# Nanobody mutations against a Methylobacteriaceae protein

The target is the anaerobic typically selenocysteine-containing protein from Methylobacteriaceae, possibly one domain of it.

Target sequence: MLRHAPLGLGLMTILFAQAAAAQGKPDTPPKSASMPSVELKITKQDGKAVCSPTELRLAANSNVTINIISQSDSPVMLTSLNQFKNDQILHHDGDLAHAASGDGYTVKQNGKGVLKLRTLAAGEQEYGCASINNQKEVFRGKLILSPPSE

Starting nanobody, numbered sequentially along the chain: EVQLVESGGGVVQPGGSLRLSCAASGFTISKYSMYWYRQAAGIERELIASILTDGDTDYVDSVKGRFTISRDNSENTMYLQMNSLRAEDTGLYYCARPKSLFLLLFGGGSDGYAYWGQGTLVTVSS

Predicted structure:
């Protein structure tokens, strides 16, 4: 079931085929591990943005999808030391405003977004978020990159 | 090189209005999130307004409804329209362009997380 039935074949185009996507053209396979998906949830508590999970665990050296859901009534900045830099981003979609500094995103109020990225080597780094209108109360979490299981 | 120059500060009576300008050079202002900060004597510099690359704006509660941030991309200039000024609005007003979101959030309170202008002084007094 995880053989990747790409969707996207909407109009009349070959979405699944896996189908016969764009008419028999082969899909581009992932280069390393499968593409696991994790959720990052944002809430606002007493004017402070809070991101969950506090320890964001991703497979290292892998293509990973982060599904972002904000329940904050103000935009929230999301960043990390290195993992959210442009060179590591494969694709972003939804209610994400790309930071011109190239190291993060602003998640729009009550927004949903998708971030597809190439993860760095195993290790730990800080990640965090803050409401754009309360930048001094920063939520600080850890991004933990671990070798993928076989 | 990146430069920001604020202007338009002055002395005004309570209830009055001022329009501040932030002229940018060395970069295209519409490609960056831009911020206005203010600093009253004895107080840390505080954010008051932001404008994102897509034009969305946000404000802290103390100025919401009274201040309006905007930009003119053809002049490469950001503005702060300040109405209904109060004595507590007195302070030095800075525009800023962040160098990185990580430094903005995790930089430990130093001014090195952004490019700053020199500031323009606003005094609200009778």
């Amino acid at each position: 079931m995880l053989r990747h039935a790409p969707l996207g074949l909407g109009l009349m185009t070959i979405l699944f085929a896996q189908a016969a996507a764009a008419q028999g053209k082969p899909d581009t396979p992932p280069k390393s591990a499968s593409m696991p998906s994790v959720e990052l949830k944002i809430t606002k508590q007493d004017g402070k943005a809070v991101c969950s999970p506090t320890e964001l665990r991703l497979a290292a050296n892998s293509n990973v999808t982060i599904n972002i859901i904000s329940q904050s009534d103000s935009p929230v900045m999301l960043t990390s030391l290195n993992q959210f830099k442009n060179d590591q981003i494969l694709h972003h979609d939804g209610d994400l405003a790309h930071a011109a500094s190239g190291d993060g995103y602003t998640v729009k109020q009550n927004g949903k977004g998708v971030l597809k990225l190439r993860t760095l080597a195993a290790g730990e780094q800080e990640y965090g978020c803050a409401s754009i209108n309360n930048q001094k109360e920063v939520f600080r979490g850890k991004l933990i990159l671990s070798p993928p299981s076989e | 090189e990146v430069q920001l120059v604020e202007s338009g500060g002055g002395v005004v009576q309570p209830g009055g209005s001022l329009r501040l300008s932030c002229a940018a050079s060395g970069f295209t202002i519409s490609k960056y999130s831009m911020y206005w900060y203010r600093q009253a004597a004895g107080i840390e510099r505080e954010l008051i307004a932001s404008i994102l690359t897509d034009g969305d704006t946000d404000y802290v509660d103390s100025v919401k409804g009274r201040f309006t941030i905007s930009r003119d991309n053809s002049e490469n200039t950001m503005y702060l329209q300040m109405n209904s000024l109060r004595a507590e609005d007195t302070g030095l007003y800075y525009c800023a362009r962040p160098k990185s979101l990580f430094l903005l959030l995790f930089g430990g309170g130093s001014d090195g997380y952004a490019y700053w202008g020199q500031g323009t002084l606003v005094t609200v007094s009778s």

All structures and binding outcomes here are computational predictions, and none has been measured.

## Trial 1: T53->Y/D58->G

With T53->Y/D58->G, predicted binding moves downward, so the starting design remains the reference, the best design so far. In the binder's CDR2, T53 has no stable target contact, while D58 rests against target I132. Glycine removes that side chain and tyrosine adds bulk at 53, but the variant cannot be placed reliably, leaving the cause open.

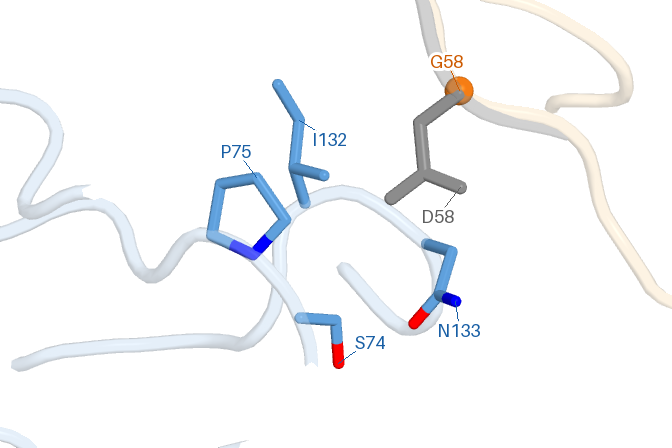
D58->G, overlaid on the earlier pose, with the old side chain gray, the new residue orange and target S74, P75, I132 and N133 blue. Dashes in these pictures mark polar contacts in a single prediction; some don't hold up in repeat predictions, and the text doesn't count them.

## Trial 2: S100->N/F102->H

The S100->N/F102->H variant, set against the reference, is a weaker predicted binder. In CDR3, S100 hydrogen-bonds to target D103. Binder F102 lies against target T79, S80, L81 and E126, with backbone hydrogen bonds to T79 and D103. The smaller, more polar histidine may cover this patch less well, though the variant's pose is uncertain.

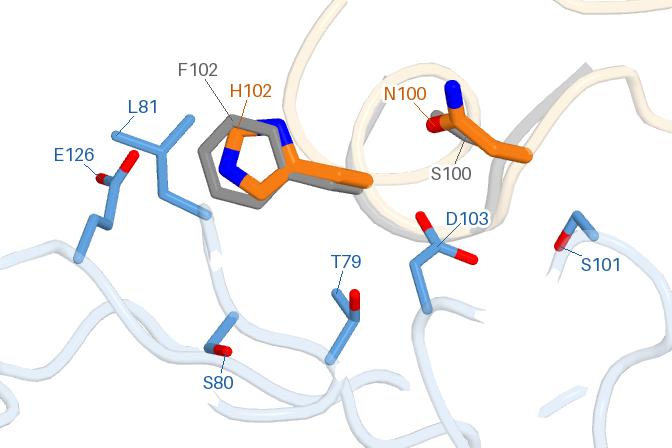
S100->N/F102->H with target T79, S80, L81, D103 and E126.

## Trial 3: S100->N/L101->G

Modelled affinity following S100->N/L101->G turns out far lower. Binder L101 sits among target M77, T79, A99 and G104 and makes a backbone hydrogen bond to D103. No dependable pose emerges for the variant. Since S100->N also appears in the milder loss of trial 2, removing the hydrophobic leucine side chain looks especially costly.

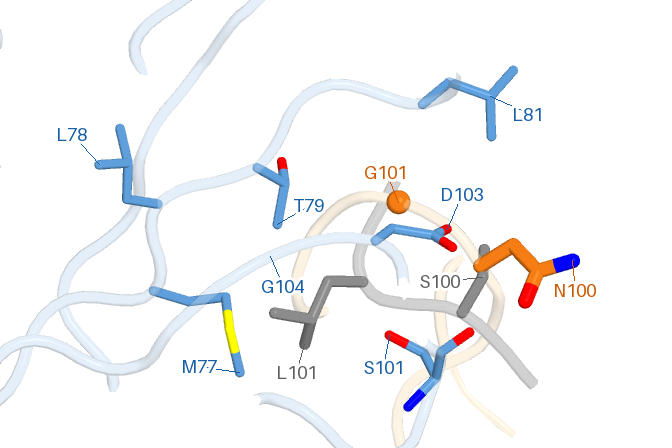
S100->N/L101->G with target M77, T79, D103 and G104.

## Trial 4: T53->S/D58->Y

T53->S/D58->Y seems to help predicted binding greatly, and the variant becomes the reference. Binder S53 hydrogen-bonds to the backbone of target H98, where threonine had no lasting contact. While D58 met only target I132, Y58 spreads over S74, P75, I132 and N133 and hydrogen-bonds to N133.

Nearby, binder L52 gains contact with target A97 and T106, and binder D56 with target K108. An aromatic ring spanning the target loops and a small hydroxyl reaching the backbone plausibly seat CDR2 better, but their contributions cannot be separated.

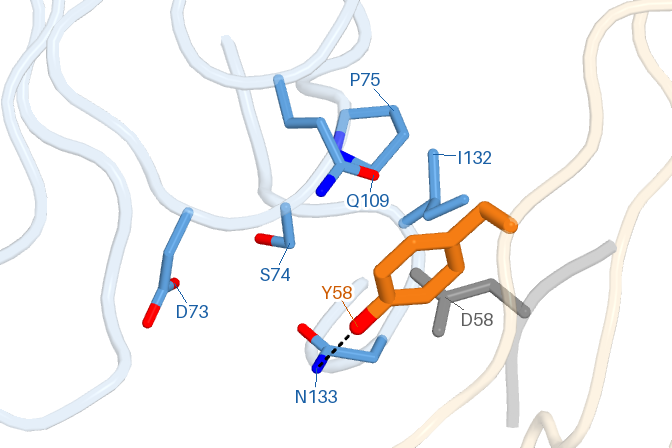
D58->Y with target S74, P75, I132 and N133.

## Trial 5: Y58->D/L105->F

All told, the Y58->D/L105->F variant is expected to bind much more weakly than the reference. Aspartate at 58 keeps only target I132. In CDR3, F105 retains leucine's contacts with target M77, C129, A130 and V138, adding T79, G128 and a backbone hydrogen bond to R140. Binder E44 loses its salt bridge to target K136. Losing the tyrosine is a likely cause, although the larger residue at 105 may carry its own cost.

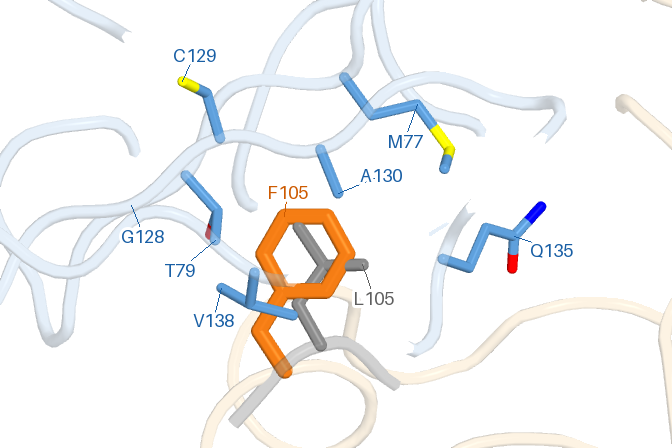
L105->F with target M77, T79, G128, C129, A130 and V138.

## Trial 6: K31->R/S33->N

The computed consequence of K31->R/S33->N is roughly preserved binding, and the reference stays. In CDR1, R31 only grazes target A100, as lysine did, and N33 brushes target T106 and I132, where serine had no stable partner. Contacts elsewhere shift both ways. The result fits side chains at the rim of the interface.

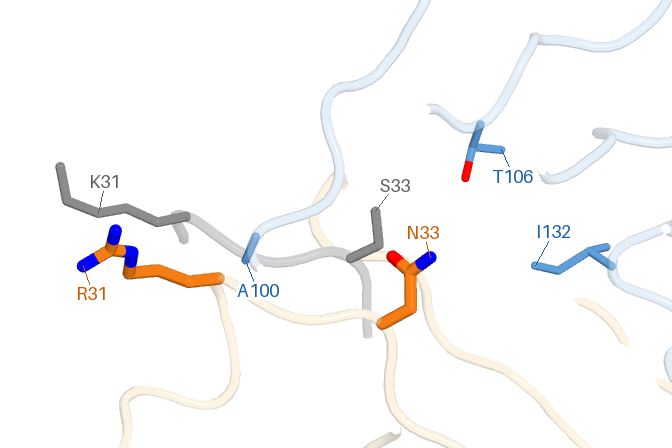
K31->R/S33->N with target A100, T106 and I132.

## Trial 7: L52->N/L105->F

With L52->N/L105->F, predicted binding moves sharply downward. Binder L52 lies against target A97, T106 and K108, and binder L105 occupies the hydrophobic patch around target M77 and V138. A polar amide may suit the first site poorly and a rigid ring the second, but the variant's placement is too uncertain to tell.

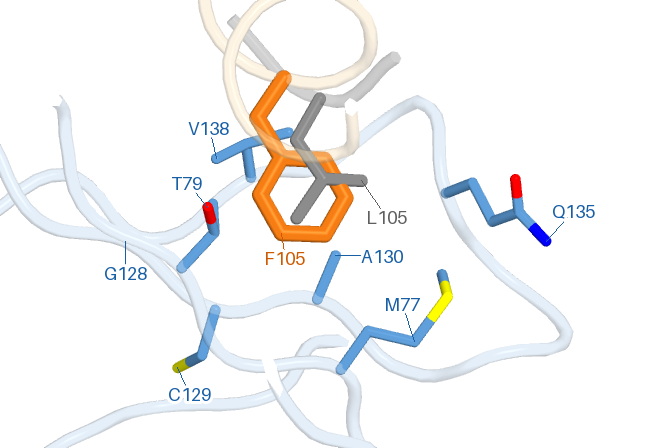
L105->F beside target M77, C129, A130 and V138.

## Trial 8: Y32->K/L101->M

The Y32->K/L101->M variant is a stronger predicted binder than the reference and replaces it. Binder K32 touches target A100, as tyrosine did. M101 keeps leucine's contacts and adds target A99, Y105 and a backbone hydrogen bond to S101. Binder R97 also reaches target A100, and binder L105 reaches target Q135. Flexible methionine may follow this surface well, though the gain could also come from position 32.

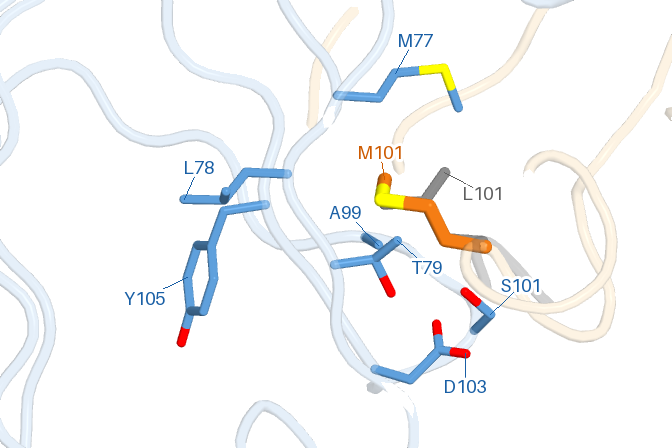
L101->M with target M77, T79, A99, S101, D103 and Y105.

## Trial 9: L104->K/G109->S

Modelled affinity following L104->K/G109->S turns out far lower. Both CDR3 positions start with only glancing contacts. K104 gains a hydrogen bond to target Q135, while S109 loses glycine's faint contact with target K136. Elsewhere, binder K32, Y35 and S53 lose interactions with target A100, I132 and H98, respectively. This suggests a wider shift in seating that the new hydrogen bonding does not repay.

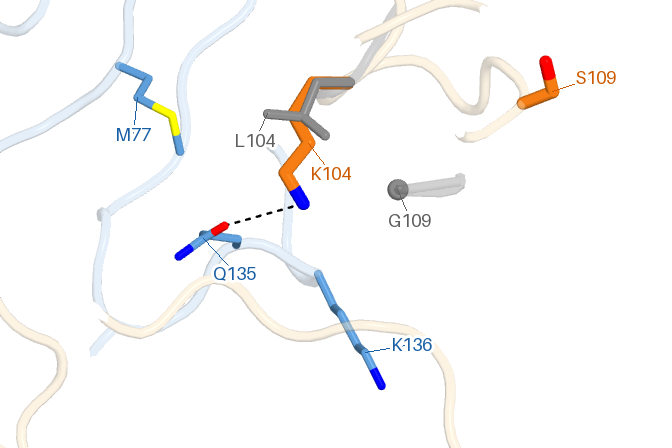
L104->K/G109->S with target M77, Q135 and K136.

## Trial 10: L52->F/M101->L

L52->F/M101->L seems to help predicted binding, and both mutations carry into the new reference. Binder F52 keeps target A97 and T106 and extends to P75 and I132, which binder Y58 also touches. Leucine at 101 gives up target A99 and Y105 but keeps the backbone hydrogen bonds, and binder Y35 gains target M77. Broader nonpolar coverage by F52 is a plausible explanation, though it is not tested alone.

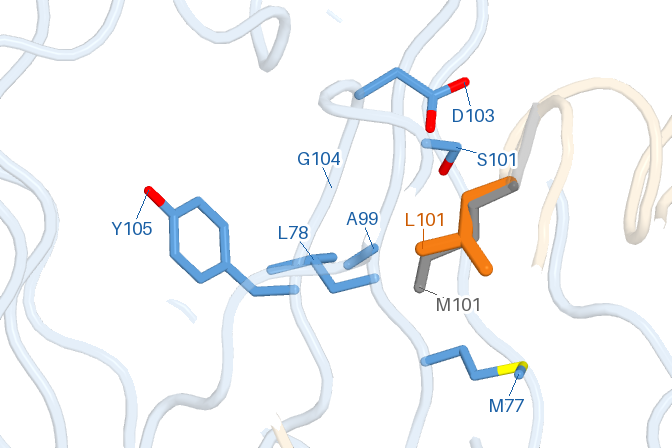
M101->L with target M77, A99, S101, D103 and Y105.

## Trial 11: F102->M/L105->I

All told, the F102->M/L105->I variant is expected to bind more weakly. Binder M102 keeps only target L81 and the backbone hydrogen bond to D103, and neighboring binder S100 loses its own bond to D103. Branched I105 trades target M77 and V138 for T79, G128 and a backbone hydrogen bond to R140. Both replacements are hydrophobic, so shape probably matters at one or both sites.

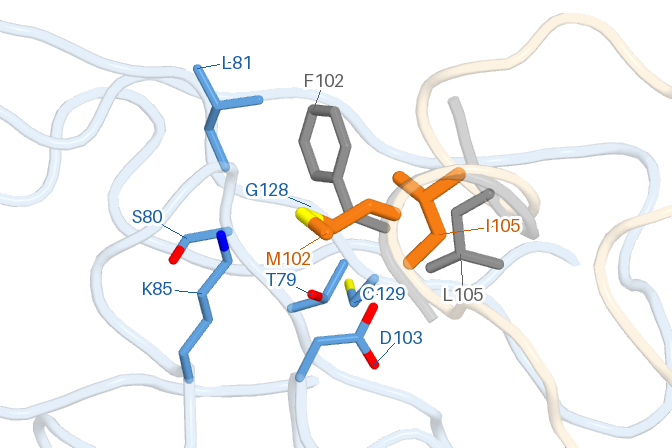
F102->M/L105->I with target T79, S80, L81, D103, G128 and C129.

## Trial 12: K99->H/S100->G

The computed consequence of K99->H/S100->G is weakened binding. Binder position 99 only skims target S101 with either side chain. Glycine at 100 loses serine's hydrogen bond to target D103 and may also loosen CDR3. That is the more visible cause, but an effect of histidine cannot be excluded.

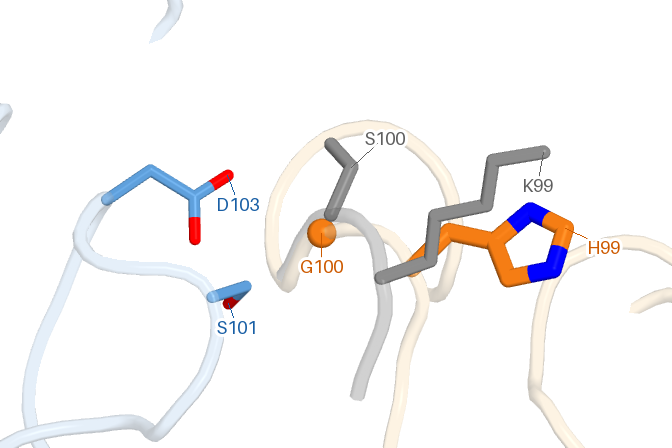
K99->H/S100->G with target S101 and D103.

## Trial 13: S53->T/L105->F

With S53->T/L105->F, predicted binding moves steeply downward. Binder T53 preserves serine's interactions with target H98, and F105 again adds target T79, G128 and R140. These local contacts do not explain the drop. Binder Y35 loses target M77 and binder L101 loses its backbone hydrogen bond to target S101, hinting that added bulk displaces other parts of the interface.

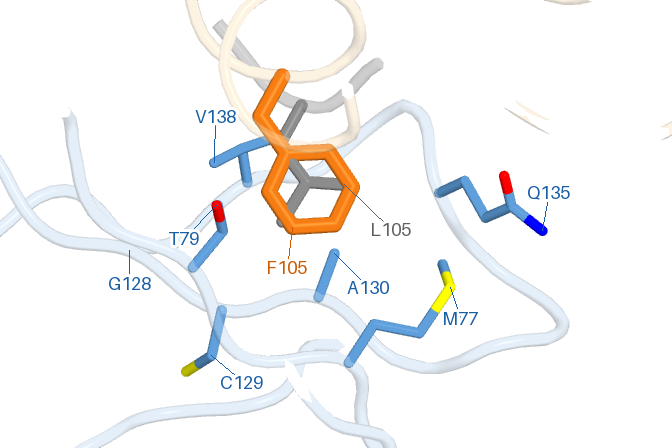
L105->F among target M77, T79, G128, A130 and V138.

## Trial 14: Y58->D/L105->F

The Y58->D/L105->F variant, set against a reference that now carries K32 and F52, is a weaker predicted binder. Binder D58 keeps target P75 but loses I132 and the hydrogen bond to N133. F105 widens its footprint as before. The losses at binder Y35 and L101 repeat those of trial 13, suggesting that they follow from the shared L105->F.

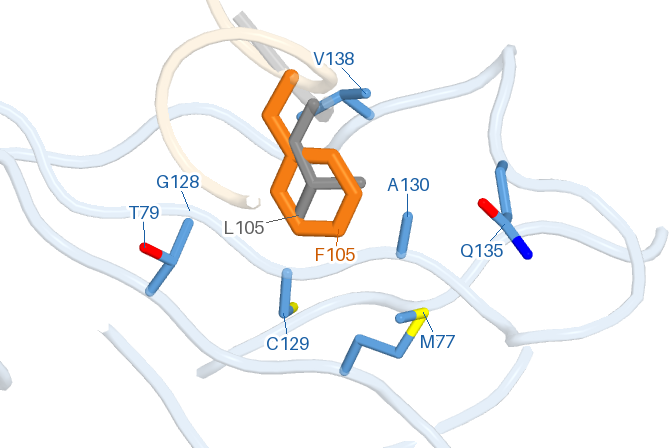
L105->F near target M77, T79, C129, Q135 and V138.

## Trial 15: F52->L/S53->T

Modelled affinity following F52->L/S53->T turns out far lower. Leucine at 52 no longer reaches target P75 or I132. Binder T53 keeps target H98 and adds A100, yet binder S33 loses its hydrogen bond to the H98 backbone, and binder Y35 and R97 lose target M77 and A100, respectively. Both the missing ring and threonine's extra methyl group may unsettle the fit.

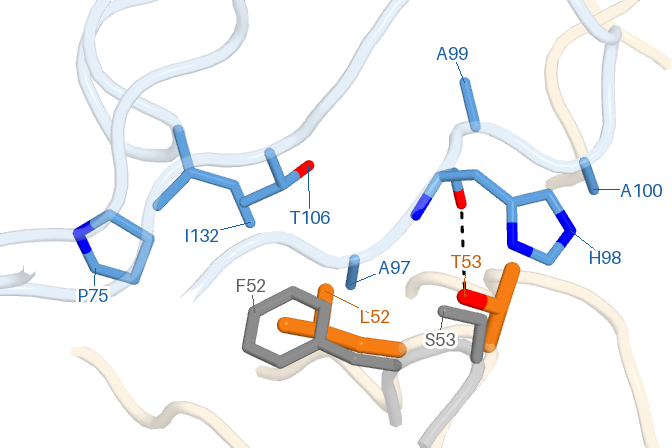
F52->L/S53->T with target P75, A97, H98, A100, T106 and I132.

## Trial 16: D54->W/L101->Y

D54->W/L101->Y seems to hurt predicted binding badly. Tryptophan at 54 lies against target A97, T106 and K108 but forfeits aspartate's salt bridge to K108. Binder Y101 adds target A99, Y105 and a hydrogen bond to T106, while losing the backbone bond to S101. Binder S33, Y35 and F52 also lose contacts. Lost charge pairing and crowding by the larger rings are both plausible causes.

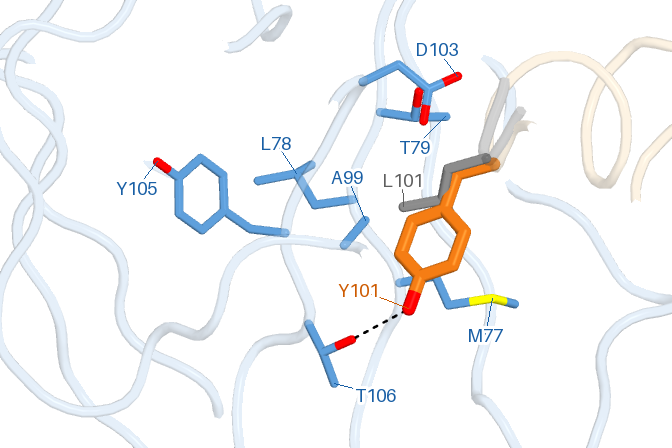
L101->Y with target M77, T79, A99, D103, Y105 and T106.

## Trial 17: F102->Y/Y113->R

All told, the F102->Y/Y113->R variant is expected to bind more weakly. Binder Y102 keeps phenylalanine's contacts and adds a hydrogen bond to target E126, while binder position 113 has no persistent target contact in either form. The contacts leave this loss unexplained.

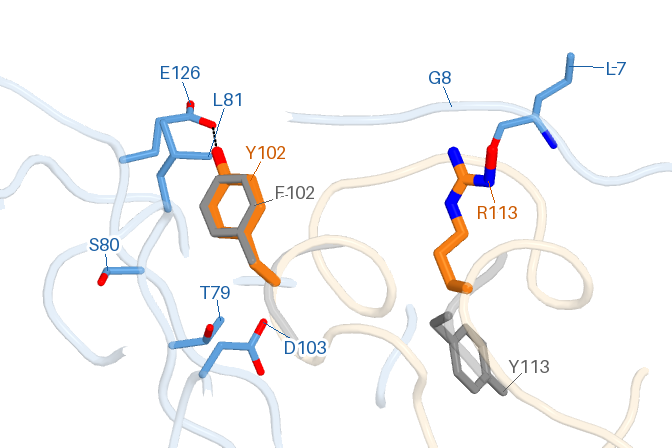
F102->Y/Y113->R, with the old binder overlaid on the new pose, near target T79, S80, L81, D103 and E126.

## Trial 18: K32->W/Y58->S

The computed consequence of K32->W/Y58->S is greatly weakened binding. Binder W32 keeps target A100 and adds S101. Binder S58 retains target P75 but loses I132 and the hydrogen bond to N133. Serine's hydroxyl probably lacks the reach of tyrosine's, in line with the losses in variants carrying other short residues here, although tryptophan may contribute.

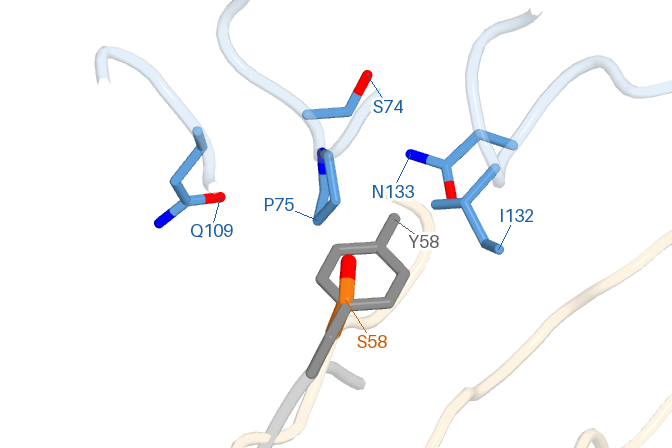
Y58->S with target S74, P75, Q109, I132 and N133.

## Y32->K/L52->F/T53->S/D58->Y

The best design overall is the reference from trial 10. It has a confidently modelled interface and is predicted to bind far more strongly than the starting nanobody.

Final sequence: EVQLVESGGGVVQPGGSLRLSCAASGFTISKKSMYWYRQAAGIERELIASIFSDGDTYYVDSVKGRFTISRDNSENTMYLQMNSLRAEDTGLYYCARPKSLFLLLFGGGSDGYAYWGQGTLVTVSS

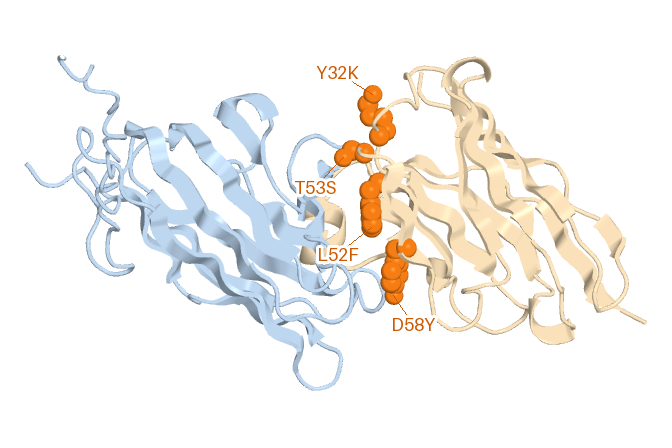
The final complex, with the target pale blue, the binder pale orange and side chains that differ from the start as orange spheres.

The predictions favor a CDR2 with aromatic F52 and Y58 over target P75 and I132, and a small serine at 53 bonding to the backbone of target H98. Acidic binder D54 and D56 pair with target K108. In CDR1, binder K32 meets target A100, while framework Y37 and E44 hold target Q135 and K136.

In CDR3, they favor serine at 100 facing target D103, leucine or methionine at 101 against target M77 and T79, and phenylalanine at 102 by target L81. Leucine at 105 suits the patch of target M77, C129, A130 and V138. Binder F106, never varied, covers target E126, Y127, G128 and R140.

The predictions disfavor variants with short residues at binder position 58, threonine at 53, glycine at 100 or 101, large rings at 54, 101 or 105, or the L104->K/G109->S pair. Every trial changes two residues, so each single-position preference is an inference. Added contacts at a mutated residue are a poor guide on this target, because they often accompany losses elsewhere.